Designing a minibinder around a phenylalanine loop

A phenylalanine sits between a lysine and a methionine on a loop of our target, a DUF2812 domain-containing protein from Bacillaceae. Nearby, another loop carries a pair of glutamates.

The target sequence: MRQTKYMMSGGLAFSEDKDMEKLRQFSLKGWHVSGFKFMGYTLKKGQSADYIYSIDYRSLNEEETEEYFDFFSSAGWTHIASEEECHLFRASKGRFTMAF

The starting design, a 78-residue helical minibinder: SNMSDREADRMLAEAFREHGVSPALQERVARALARVAGEPGFQDRLLDVVDSFSGELSPEVLERLKDILREYIRSQRQ

Predicted structure:
């Protein structure tokens, strides 16, 4: 059974880039974000890895969704979670062809 | 339609900006909300957390924050 954790967001005023770096630090310790949660993120225990995290904001209709995620996947970004227009991705450090 | 976790976070931040709540008080309220958010069933406790700041937040701010949280809680029960 996999253990889970909650990571609180760094704050309302300036949190996103700091949150992404904090998620990276957790993944280096074997805790990988699995989803959004109120005021933070859910993490699951896994193998330690140096993952880079980023959020892209995009309103998607049903027809656009597959192409959108395929585009990020082809650039080395794995989709982790979405809420509304917020789409969280990760990539292995040094194994992606674009940054955002 | 339904208010996501991320949308609720953004609406709370905007309410603080609109009412000029100090950054220090804003952080204390956010930390208090986040502490309960790490536990199952936390939605019912959010209003109590906001009410615990009644001595530091104006009634107008309290009601605005509570309105946002009531809508969030309602959307999560659907």
């Amino acid at each position: 059974m996999r253990q889970t954790k909650y990571m609180m967001s760094g704050g309302l005023a300036f949190s996103e880039d700091k949150d992404m770096e904090k998620l990276r630090q957790f993944s280096l310790k074997g805790w990988h974000v699995s989803g959004f949660k109120f005021m933070g993120y859910t993490l699951k225990k896994g193998q330690s890895a140096d993952y880079i995290y980023s959020i892209d904001y995009r309103s998607l209709n049903e027809e656009e969704t597959e192409e959108y995620f395929d585009f990020f996947s082809s650039a080395g970004w794995t989709h982790i979670a979405s809420e509304e227009e917020c789409h969280l991705f990760r990539a292995s450090k040094g194994r992606f062809t674009m940054a955002f | 339609s339904n208010m996501s976790d991320r949308e609720a976070d953004r609406m709370l931040a905007e309410a603080f900006r609109e009412h000029g709540v100090s950054p220090a008080l804003q952080e204390r309220v956010a930390r208090a909300l986040a502490r309960v958010a790490g536990e199952p069933g936390f939605q019912d406790r959010l209003l109590d957390v906001v009410d615990s700041f009644s001595g530091e937040l104006s009634p107008e701010v309290l009601e605005r924050l509570k309105d946002i949280l009531r809508e969030y809680i309602r959307s999560q029960r659907q």

All structures and binding outcomes here are computational estimates, and none has been measured. That phenylalanine is the target's Phe38, and the glutamates are its Glu83 and Glu84. Each step makes substitutions in the binder and is compared with the reference, the best design so far.

Could arginine 6 to tyrosine, alanine 37 to phenylalanine and phenylalanine 42 to arginine cost the binder some grip? Yes, the predicted grip loosens, and no reliable pose emerges. The original Arg6 lies against the target's Phe36 and Glu83, while the other two positions meet its Phe38. Losing a positive charge beside a glutamate may hurt, but the causes cannot be separated.

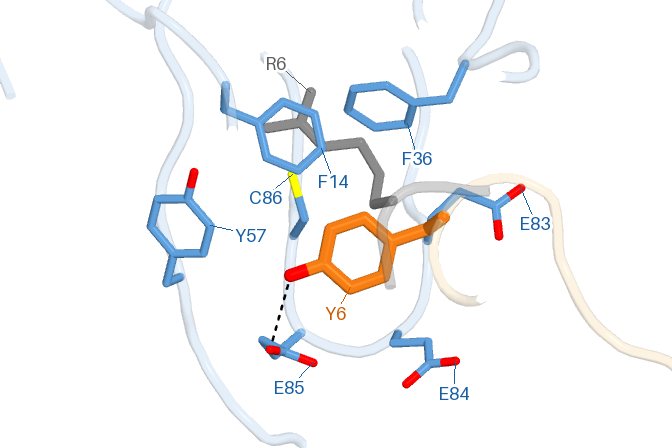
Arginine 6 to tyrosine near the target's Phe36 and Glu83, with the old side chain gray, the new one orange and target residues blue. Here and below, any dashes link polar atoms that lie close in one sampled model; the discussion ignores those that don't recur across predictions.

Is binding impaired by arginine 10 to methionine, phenylalanine 42 to tryptophan and leucine 46 to aspartate? Yes, it is predicted to suffer, and the binder's placement becomes uncertain. Leu46 ordinarily rests against the target's Phe38, where a charged aspartate is plausibly a poor substitute.

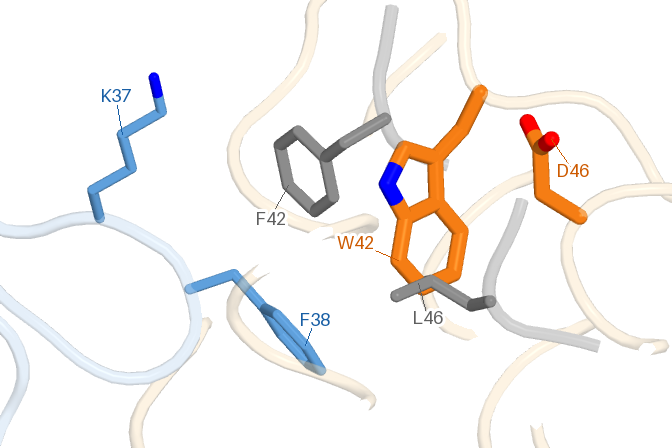
Phenylalanine 42 to tryptophan and leucine 46 to aspartate, overlaid on the reference pose by the target's Lys37 and Phe38.

How would binding shift with aspartate 5 to glutamate, leucine 33 to tryptophan and phenylalanine 42 to leucine? It would likely weaken, with no dependable pose to inspect. Asp5 hydrogen-bonds to the backbone of the target's Phe38 but sits near the like charge of its Glu83. Glutamate keeps that charge while changing the reach.

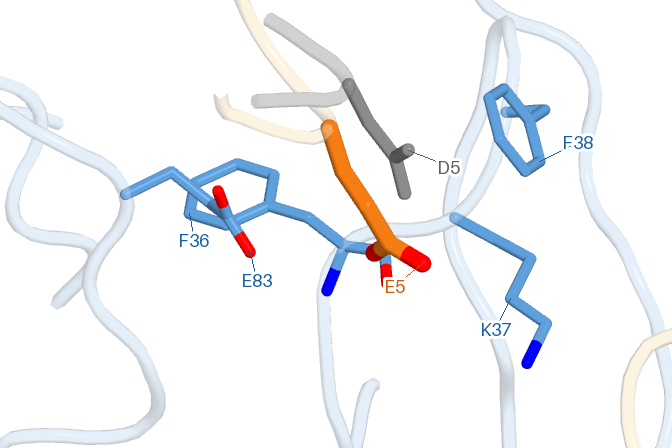
Aspartate 5 to glutamate beside the target's Phe38 and Glu83.

Do serine 4 to alanine and alanine 34 to aspartate improve binding, or are they a liability? They are a large predicted liability, leaving the pose unresolved. Ser4 touches the target's glutamate pair and Ala34 its Met8, so the substitutions may remove a useful hydroxyl and press a charge against an oily side chain.

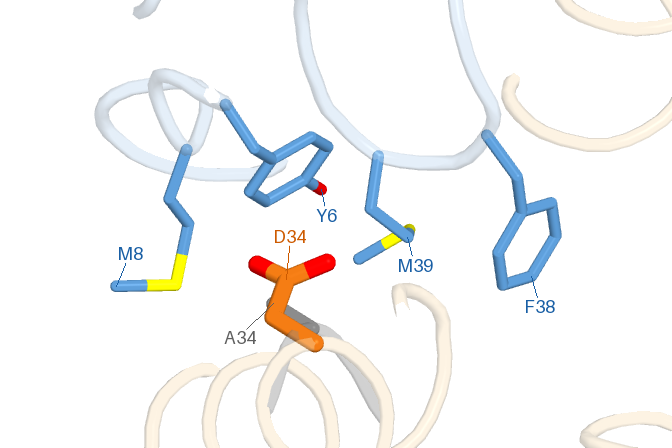
Alanine 34 to aspartate, overlaid on the reference pose near the target's Tyr6 and Met8.

What does aspartate 5 to asparagine do to binding? It greatly strengthens predicted binding, and this design becomes the reference. Asn5 keeps the hydrogen bond to the target's Phe38 backbone and adds one to its Glu83. Asparagine has nearly aspartate's shape, but is uncharged and can donate hydrogen bonds, so it probably turns a repulsion into an attraction.

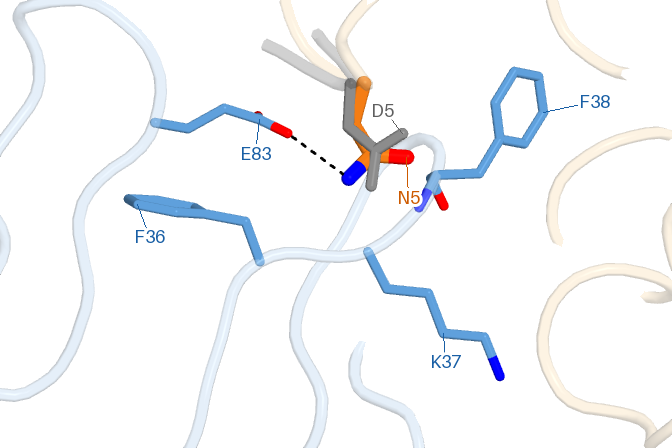
Aspartate 5 to asparagine among the target's Phe36, Lys37, Phe38 and Glu83.

Are leucine 12 to valine and arginine 31 to glutamate neutral for binding? No, they are predicted to be very detrimental. Val12 meets the target's Met39 instead of Phe38, and Glu31 settles against the target's Tyr6. The whole binder shifts, and Asn5 loses its hydrogen bond to the target's Phe38 backbone, which may explain the cost.

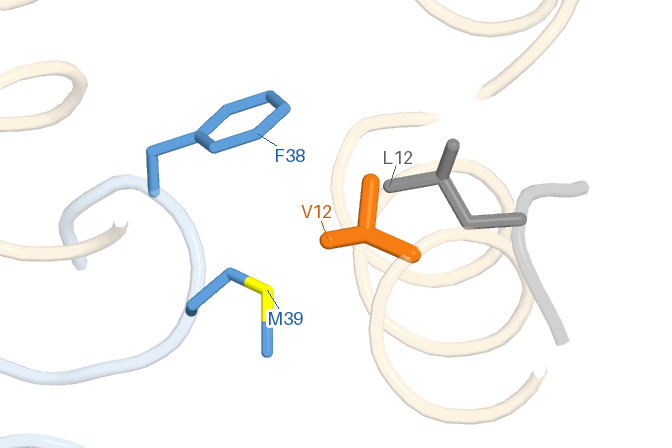
Leucine 12 to valine by the target's Phe38 and Met39.

Could alanine 37 to leucine loosen the binder's hold? Yes, the modelled hold loosens sharply. Ala37 touches the target's Tyr6 and makes a backbone hydrogen bond to its Lys37. Leucine reaches Phe38 as well, but that bond disappears and the binder's Leu33, Ala34 and Phe42 each lose a contact. The extra bulk seems to prop the surfaces apart.

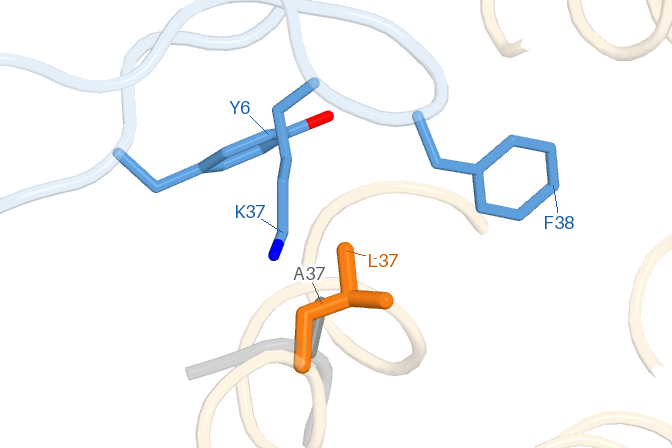
Alanine 37 to leucine by the target's Tyr6, Lys37 and Phe38, with the old binder overlaid on the new pose.

Is binding impaired by glutamine 26 to methionine, alanine 30 to leucine and alanine 34 to isoleucine? Yes, severely, in the prediction. Ile34 spreads from the target's Met8 onto its Tyr6 and Met39, but positions 26 and 30 largely let go of the target's Leu12, as does the binder's Phe16. This face of the second helix may have little room to spare.

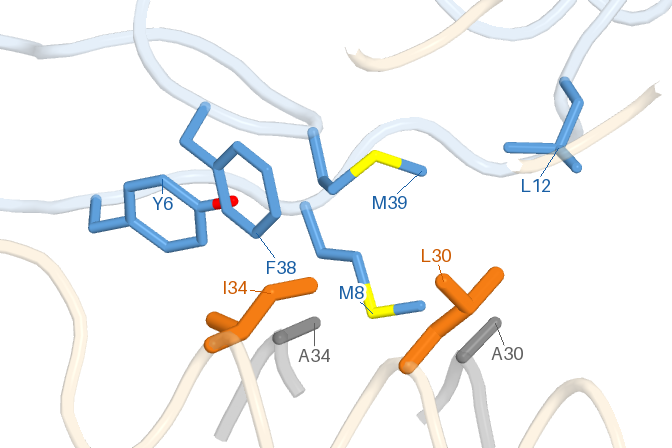
Alanine 34 to isoleucine and alanine 30 to leucine near the target's Met8, Leu12 and Met39.

How would binding shift if the binder took on leucine 46 to isoleucine? It would probably weaken. Both side chains touch the target's Phe38, but the binder's Ala37 and Phe42 lose their contacts with the target's Lys37. Branching closer to the backbone may disturb the neighboring packing.

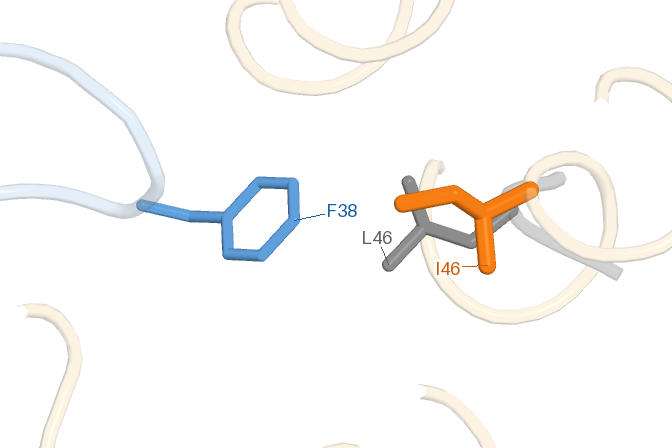
Leucine 46 to isoleucine against the target's Phe38.

Do phenylalanine 16 to methionine, leucine 33 to valine and phenylalanine 42 to lysine help or hinder? They are expected to hinder badly, and the pose is no longer trustworthy. The original residues cover the target's Leu12, Met39 and Phe38, respectively, so hydrophobic packing may be thinning in several places at once.

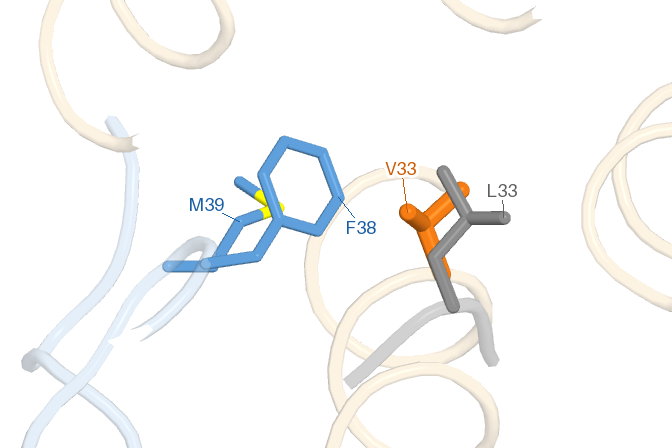
Leucine 33 to valine near the target's Phe38 and Met39.

What do asparagine 5 to alanine, aspartate 9 to glutamate and glycine 38 to alanine do to binding? They weaken it in the model. Glu9 gains a hydrogen bond to the target's Met39 backbone, and Ala38 reaches the target's Tyr6. Ala5, however, cannot make asparagine's side-chain bonds to the target's Phe38 backbone and Glu83, a loss that may outweigh those gains.

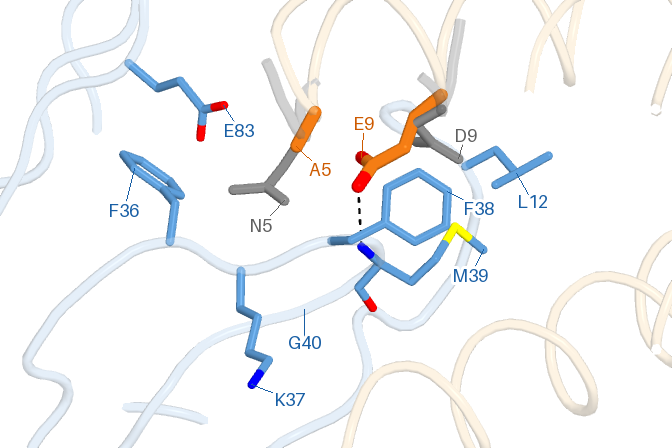
Asparagine 5 to alanine and aspartate 9 to glutamate near the target's Phe38, Met39 and Glu83.

Are arginine 6 to alanine, glycine 38 to alanine and tyrosine 72 to phenylalanine a neutral set? No, predicted binding falls steeply. Phe72 still touches the target's Phe38. Truncating Arg6, though, removes a hydrogen bond to the target's Tyr57 and packing against its Phe14, Glu83 and Cys86, making this the likeliest cause.

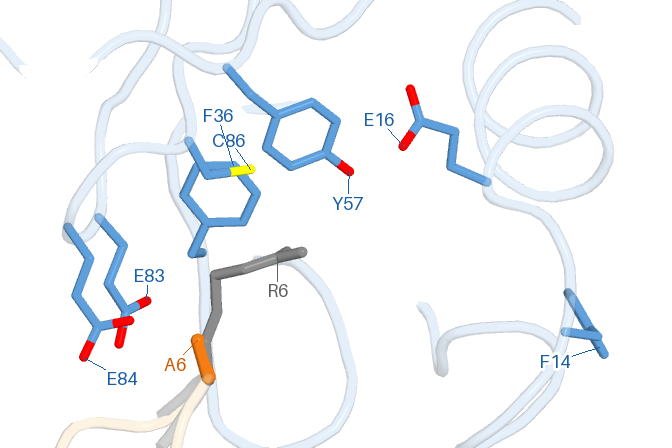
Arginine 6 to alanine amid the target's Phe14, Tyr57, Glu83 and Cys86.

Could asparagine 5 to tyrosine cost the binder some grip? Yes, a great deal of its predicted grip, and no convincing pose remains. A large ring probably cannot fit where the compact amide bridges the target's Phe38 backbone and Glu83.

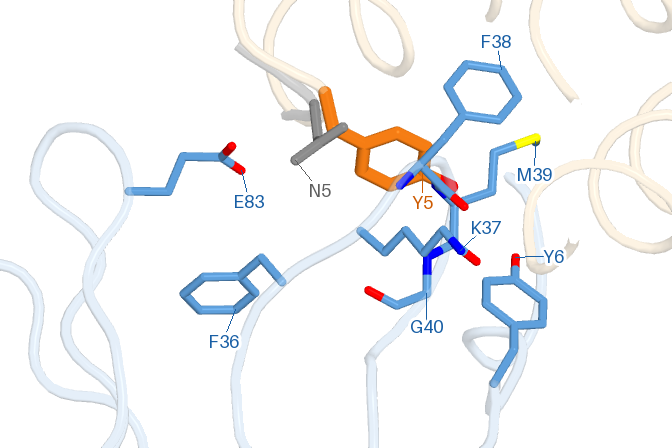
Asparagine 5 to tyrosine, overlaid on the reference pose by the target's Phe38 and Glu83.

Is binding impaired by leucine 33 to phenylalanine, glycine 38 to alanine and phenylalanine 42 to tyrosine? Not at all; predicted binding is enhanced, and all three carry forward. Position 33 trades the target's Met39 for Phe38, bringing aromatic rings together. Ala38 rests on the target's Tyr6, which glycine only grazes, and Tyr42 retains contact with its Lys37 and Phe38. Better packing is a plausible shared explanation.

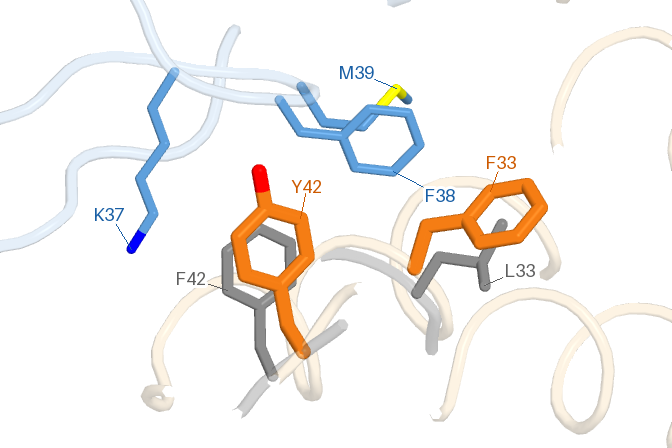
Phenylalanine 42 to tyrosine and leucine 33 to phenylalanine around the target's Lys37, Phe38 and Met39.

How would binding respond to arginine 6 to glutamate, glutamate 7 to aspartate and alanine 30 to methionine? It would likely weaken a great deal, and the binder finds no credible placement. Glu6 would bring negative charge toward the target's acidic loop, while Met30 might crowd the target's Leu12.

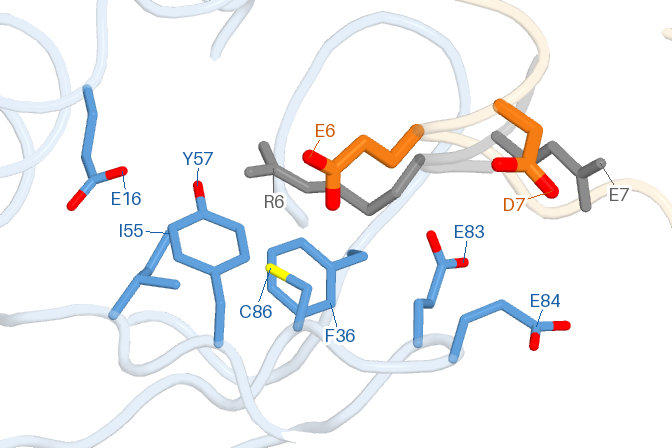
Arginine 6 to glutamate and glutamate 7 to aspartate near the target's Glu16, Glu83 and Glu84.

Are alanine 13 to tyrosine and tyrosine 72 to arginine an asset or a liability? A liability, by prediction. Tyr13 extends beyond the target's Leu12 to its Gly11 and Met39, and Arg72 still meets its Phe38, while the binder's Tyr42 loses the target's Lys37. These contacts do not clearly explain the decline.

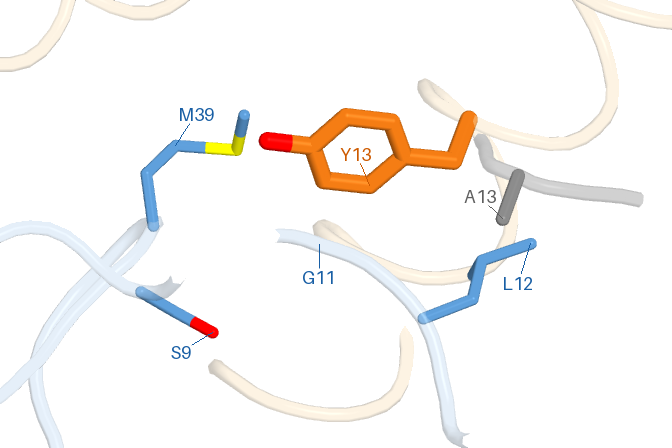
Alanine 13 to tyrosine near the target's Gly11, Leu12 and Met39.

What do glutamate 7 to glycine, leucine 12 to valine and arginine 35 to alanine do to binding? They strengthen computed binding and join the reference. Gly7 removes a negative charge beside the target's Glu84, probably easing repulsion, while position 35 makes no lasting target contact either way. Val12 now touches both the target's Phe38 and Met39, so its earlier poor showing may reflect its partner substitution or its surroundings.

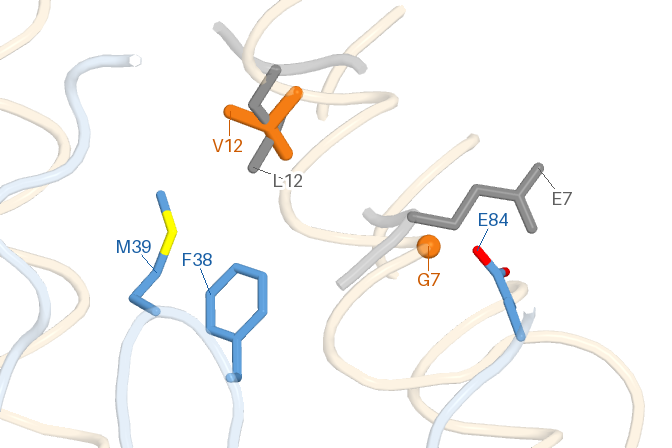
Leucine 12 to valine and glutamate 7 to glycine by the target's Phe38, Met39 and Glu84.

Are glutamate 27 to valine and leucine 46 to tyrosine neutral for binding? No, they are predicted to be beneficial, and both are kept. Position 27 stays clear of the target, while Tyr46 takes over leucine's contact with the target's Phe38. Aromatic packing may help, but contacts elsewhere are lost, including that between the binder's Tyr42 and the target's Lys37, so the reason is uncertain.

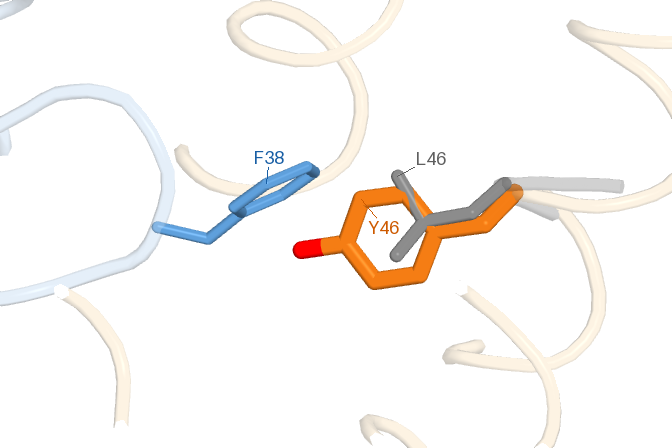
Leucine 46 to tyrosine beside the target's Phe38.

That design is the best overall, with a confidently modelled interface and far better predicted binding than the start.

Its sequence: SNMSNRGADRMVAEAFREHGVSPALQVRVARAFAAVAAEPGYQDRYLDVVDSFSGELSPEVLERLKDILREYIRSQRQ

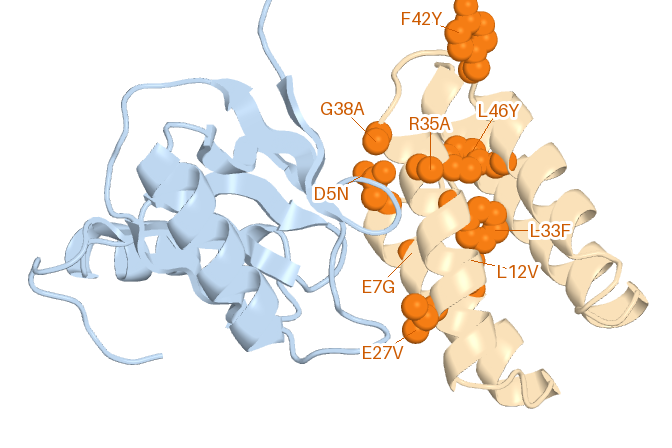
The final complex, with the target pale blue, the binder pale orange and side chains that differ from the start as orange spheres.

The predictions favor a hydrophobic, aromatic-rich pocket around the target's Phe38, built here from the binder's Ala8, Val12, Phe33, Tyr46, Leu69 and Tyr72. At binder position 42, only phenylalanine and tyrosine appear in favored designs, though no substitution there is tested alone. Small side chains suit binder positions 30, 34, 37 and 38, where alanines lie against the target's Tyr6, Met8, Leu12 and Met39.

On the polar side, the models favor a compact, neutral amide at binder position 5, bonding to the target's Glu83 and the backbone of its Phe36 and Phe38. The binder's Arg6 forms a salt bridge with the target's Glu16 and a hydrogen bond with its Tyr57, while the binder's Ser4 and Arg10 engage the target's Glu84. The predictions argue against acidic side chains facing these glutamates, losing Arg6, isoleucine at binder position 46, and extra bulk at binder positions 5 and 37.